Interviewer: An isoleucine on a helix of the target, sporulation initiation phosphotransferase F from the Rhizobium/Agrobacterium group, sits at the centre of this site, ringed by the side chains of a nanobody binder.

The target is: MHEAGLTVLVVEDEPIIRFTLTDVLEEAGYTVLEASNVLEAVAIIGKVHTISAVVTDIDMPGGLSGIDLVHMLDTCQQHISVIVTSGGHAPDTLHLPADARFFSKPYHFDDIFFALRAGFAAKAKSASRKRLSRSGG

The starting nanobody, numbered sequentially rather than by an antibody scheme, is: QVQLQESGGGLVQPGGSLRLSCAASGSTISSYVMGWYRQAPGKQRELVAAIVSTGRAGYADSVKGRFTISRDNAKNTVYLQMNSLKPEDTAVYYCTAWSLGRQLSYWGQGTQVTVSS

Designer: That is target I16. Its helix also presents F19, T20 and D23, and the binder's CDR3 reaches a second target stretch, K105 to F109. All structures and binding outcomes here are computed predictions, not experimental findings.

Interviewer: The first trial edits CDR3: W to I at position 98 and Q to N at 103. W98 rests on target E14, I16 and I17, and Q103 on K105. Can this variant out-bind the start?

Designer: No, it is predicted to fall far short, with no reliable pose. Both side chains shrink, which may cost packing.

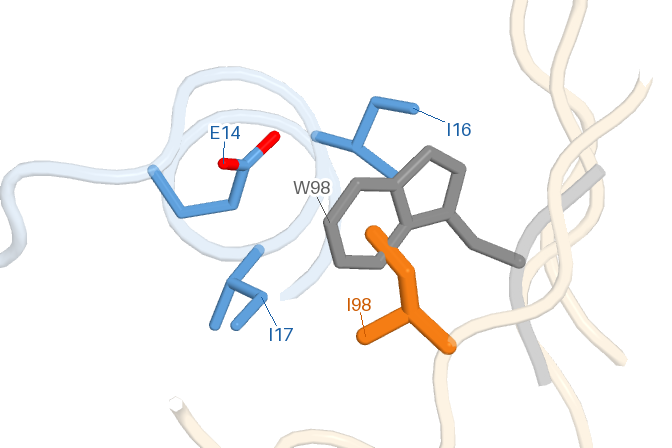
W to I at position 98 beside target E14, I16 and I17, with the old side chain gray, the new orange and target residues blue. The close-ups each come from a single predicted structure, whose polar contacts are dashed; a bond that most other predictions lack is treated as absent in the text.

Interviewer: What would you anticipate from V to I at position 52 with G to S at 101? V52, in CDR2, meets target F19 and D23, while G101 hydrogen-bonds backbone to backbone with target Y107.

Designer: A steep predicted decline. No convincing complex forms, so contacts cannot tell us why.

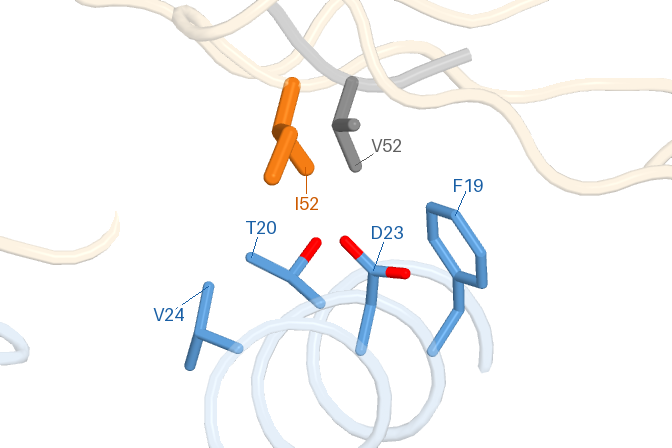
V to I at position 52, near target F19, T20, D23 and V24.

Interviewer: Is binding impaired by that same serine edit plus A to G at position 50, where the CDR2 alanine touches target I16 and F19?

Designer: Yes, severely in the model, and the placement is uncertain. Losing the methyl could leave a gap, but the serine may also contribute.

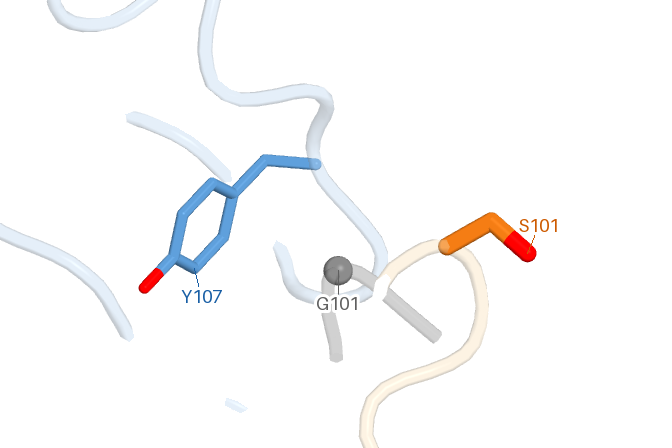
G to S at position 101 near target Y107, laid onto the earlier design's pose.

Interviewer: Before I order G to T at position 101 alone, does replacing Y107's backbone partner hurt?

Designer: No, it's predicted to be essentially neutral, so we keep the starting design. Threonine leans against target Y107, perhaps offsetting the lost hydrogen bond.

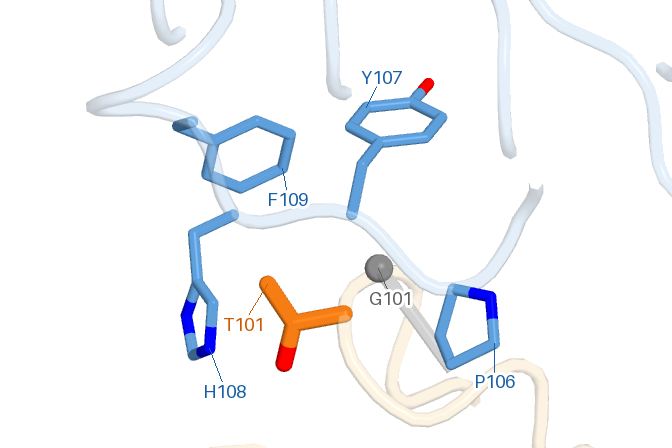
G to T at position 101, with target P106, Y107, H108 and F109.

Interviewer: How does affinity change with V to A at position 52, against target F19 and D23, plus G to S at 101, against Y107?

Designer: Predicted affinity drops sharply, with no dependable pose. Both larger and smaller residues at 52 fare badly alongside the serine, making it a suspect, though unproven.

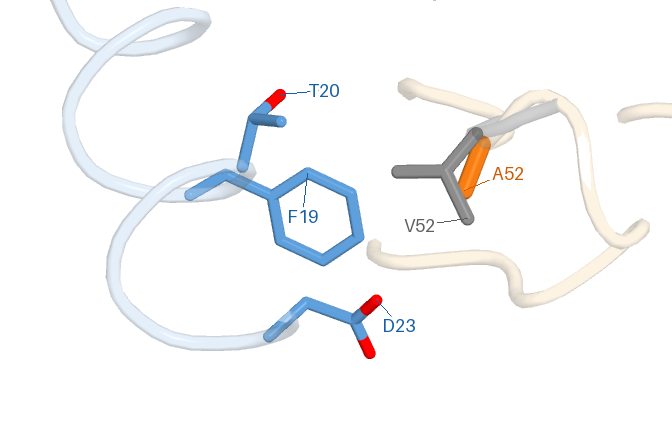
V to A at position 52 near target F19, T20 and D23, laid onto the earlier design's pose.

Interviewer: G58 in CDR2 only grazes target F19. What is your estimate for G to F at position 58?

Designer: Binding is preserved, by this estimate, and the edit is not kept. The ring lies against F19, but that extra contact brings no evident gain.

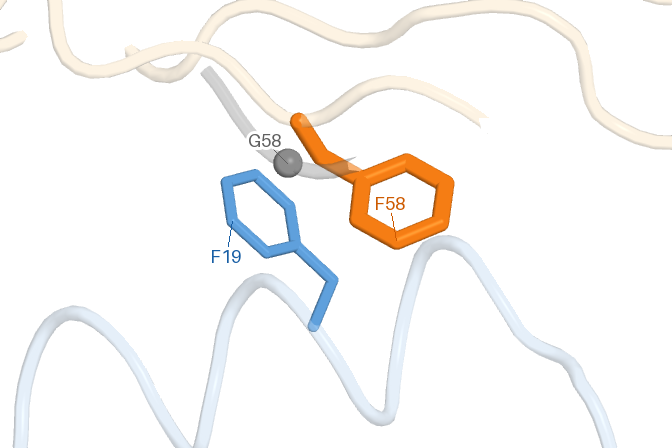
G to F at position 58, beside target F19.

Interviewer: Take those glycines by target F19 and Y107 again. Can G to E at position 58 with G to S at 101 out-bind the working design?

Designer: No, it is predicted to fall short. Binder E58 reaches F19 but lies near target E34, suggesting charge repulsion. S101 merely brushes target P106 to H108, and the binder's framework Y37 loses its hydrogen bond to the I16 backbone. Either edit could be responsible.

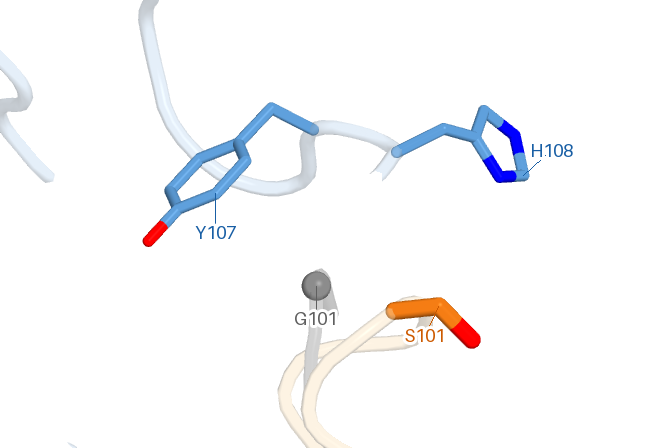
G to S at position 101, with target Y107 and H108.

Interviewer: V33 in CDR1 contacts target I16 and T20. What do you expect from V to L at position 33, with G to D at 58 beside F19?

Designer: A large computed decline, without a settled pose. Leucine might crowd the helix, or aspartate might repel target E34.

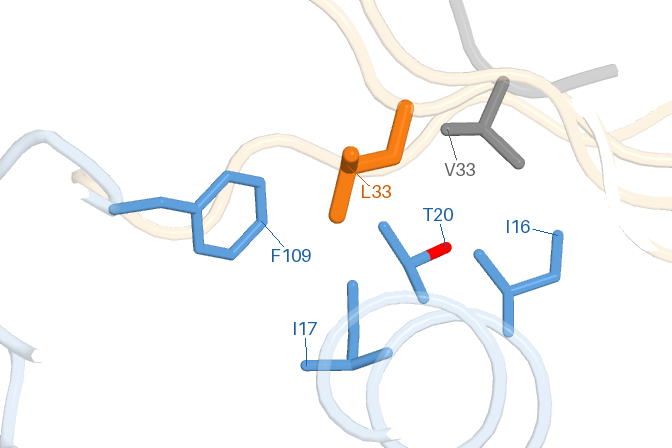
V to L at position 33, among target I16, I17, T20 and F109.

Interviewer: Is binding impaired by W to Y at position 98, replacing the ring on target E14, I16 and I17?

Designer: Not at all; predicted binding is enhanced, and this becomes the working design. Tyrosine keeps I16 and I17 and trades E14 for T20. Binder V33 gains target F19, while A50 loses I16. A smaller aromatic ring may fit the helix better.

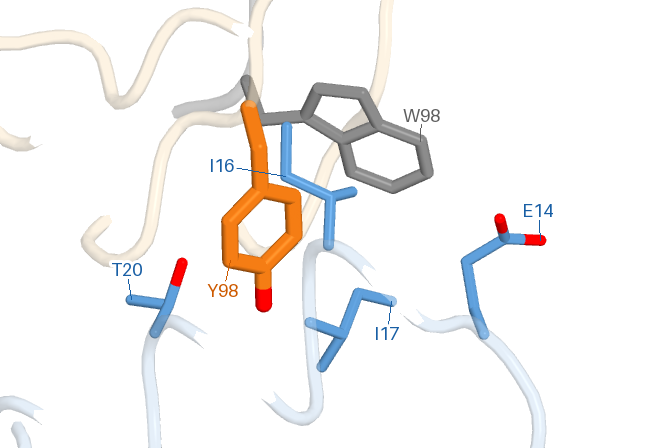
W to Y at position 98, with target E14, I16, I17 and T20.

Interviewer: Binder Q103 now contacts target P106 and Y107, hydrogen-bonding to the latter's backbone. Would it hurt to order Q to T at position 103 with V to Y at 52, over F19 and D23?

Designer: Yes, modelled binding suffers badly, and no trustworthy pose emerges. Tyrosine may be too bulky there, or threonine too short.

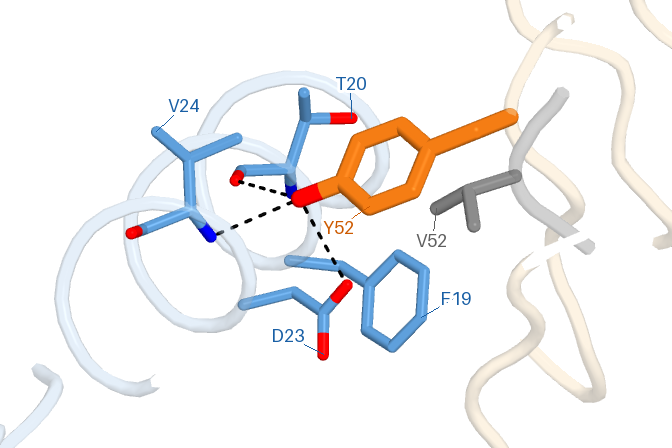
V to Y at position 52, near target F19, T20, D23 and V24.

Interviewer: How does affinity respond if that glutamine changes differently, Q to M at position 103, alongside L to V at 100, whose leucine touches target T20 and F109?

Designer: It is predicted to rise, and both edits carry forward. V100 keeps only F109, while M103 lies along target K105, P106, Y107 and F109. A flexible nonpolar chain plausibly suits those rings.

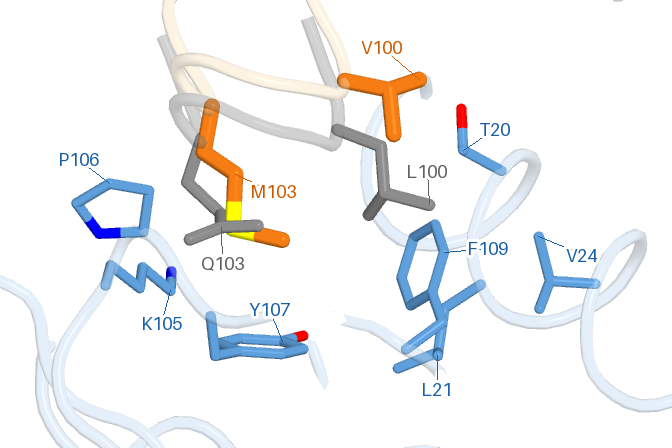
Q to M at position 103 and L to V at 100, with target T20, K105, P106, Y107 and F109.

Interviewer: Binder R56 forms salt bridges with target D23 and E27, and Y98 covers I16, I17 and T20. Your estimate for R to K at position 56 with Y to E at 98?

Designer: Much weaker binding, by this prediction, with no clear pose. Lysine keeps the charge, so I suspect the carboxylate facing isoleucines, though neither edit is isolated.

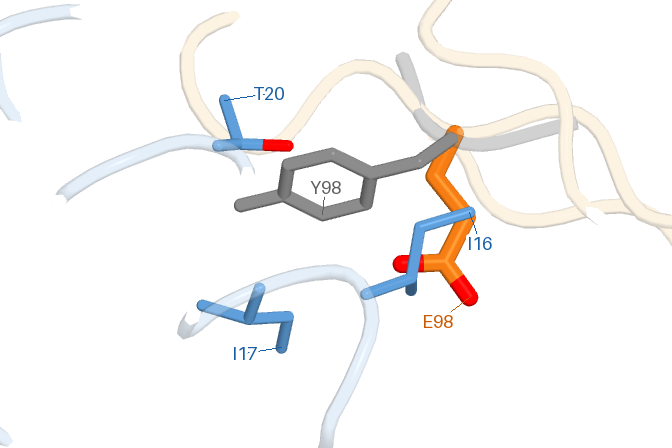
Y to E at position 98 near target I16, I17 and T20, laid onto the earlier design's pose.

Interviewer: Binder V100 rests on target F109. Can the reversal, V to L at position 100, beat the working design?

Designer: No, predicted binding is weaker, although leucine regains target T20. So valine itself helps when M103 is present, for reasons the contacts leave unclear.

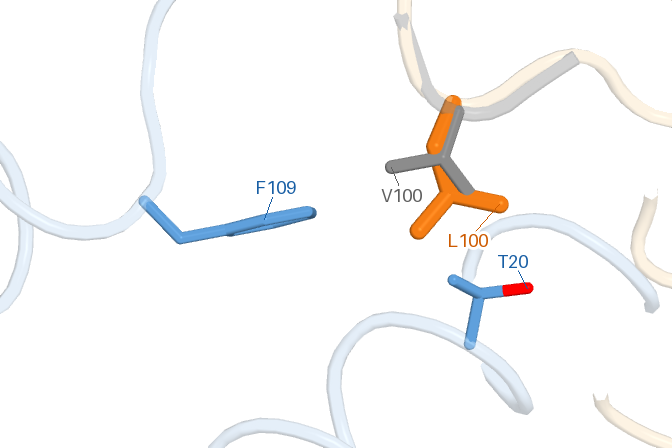
V to L at position 100, with target T20 and F109.

Interviewer: What would you anticipate from V to T at position 33 and G to I at 58? V33 touches target I16, F19 and T20, and G58 skims F19.

Designer: A predicted improvement, and both join the working design. T33 keeps I16 and hydrogen-bonds to T20, while I58 settles on F19. Binder R56 switches from target E27 to E26, A50 regains I16, and G101 recovers its Y107 backbone bond, though Y37 loses P15 and M103 loses P106. Threonine probably helps by adding a hydroxyl without extra bulk, but the credit belongs to the pair.

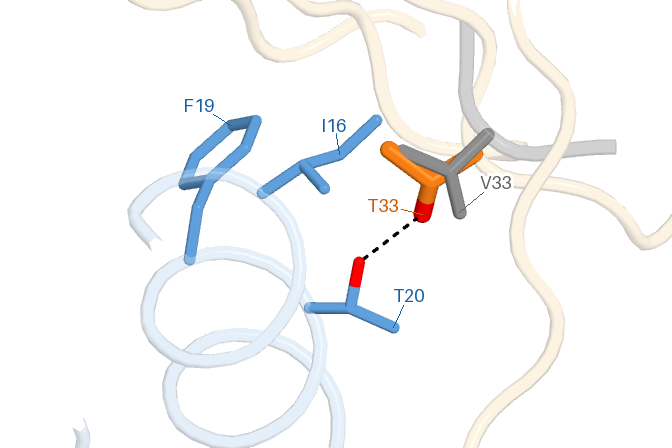
V to T at position 33, with target I16, F19 and T20.

Interviewer: Is binding impaired by A to V at position 57 and R to W at 102? A57 hardly reaches target F19, and R102 lies on P106.

Designer: Yes, in the model. V57 stays peripheral, W102 still meets P106, and binder V100 gains target T20 and V24, so the contacts don't explain the decline.

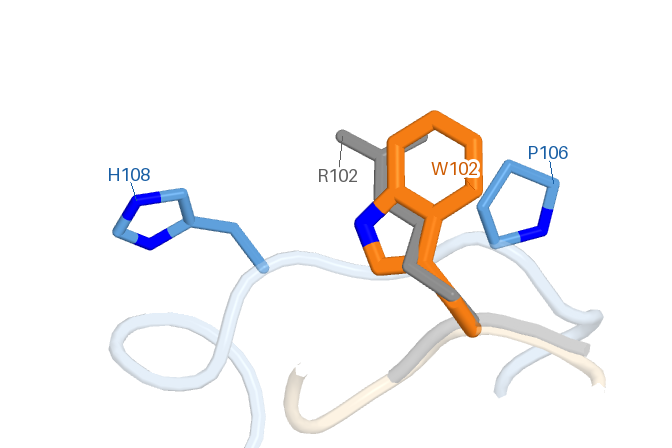
R to W at position 102, beside target P106 and H108.

Interviewer: Which design is best overall?

Designer: The one carrying T33, I58, Y98, V100 and M103, predicted to bind far better than the start.

Its sequence is: QVQLQESGGGLVQPGGSLRLSCAASGSTISSYTMGWYRQAPGKQRELVAAIVSTGRAIYADSVKGRFTISRDNAKNTVYLQMNSLKPEDTAVYYCTAYSVGRMLSYWGQGTQVTVSS

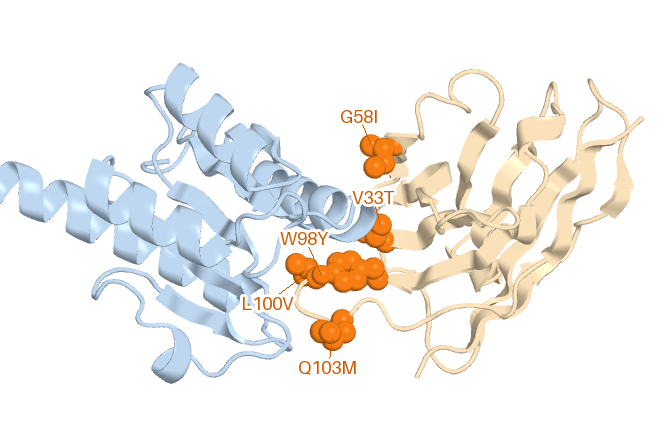
The final complex, with the target pale blue, the binder pale orange and side chains that differ from the start as orange spheres.

Interviewer: What does this target want from a binder?

Designer: The predictions favor snug packing around its helix: tyrosine at binder position 98 over target I16, I17 and T20, a small hydrogen-bonding residue at 33, and nonpolar A50, V52 and I58 around F19. At the edges, binder Y37 hydrogen-bonds to target E14, L47 covers P15, and positive R56 pairs with D23 and E26. In CDR3 they favor valine over leucine at 100, alongside methionine at 103 against target K105, with G101 bonding to Y107.

They disfavor variants with acids at 58 or 98, serine at 101, leucine at 33, shorter residues at 103 or replacements for V52, though each of those warnings comes from paired edits.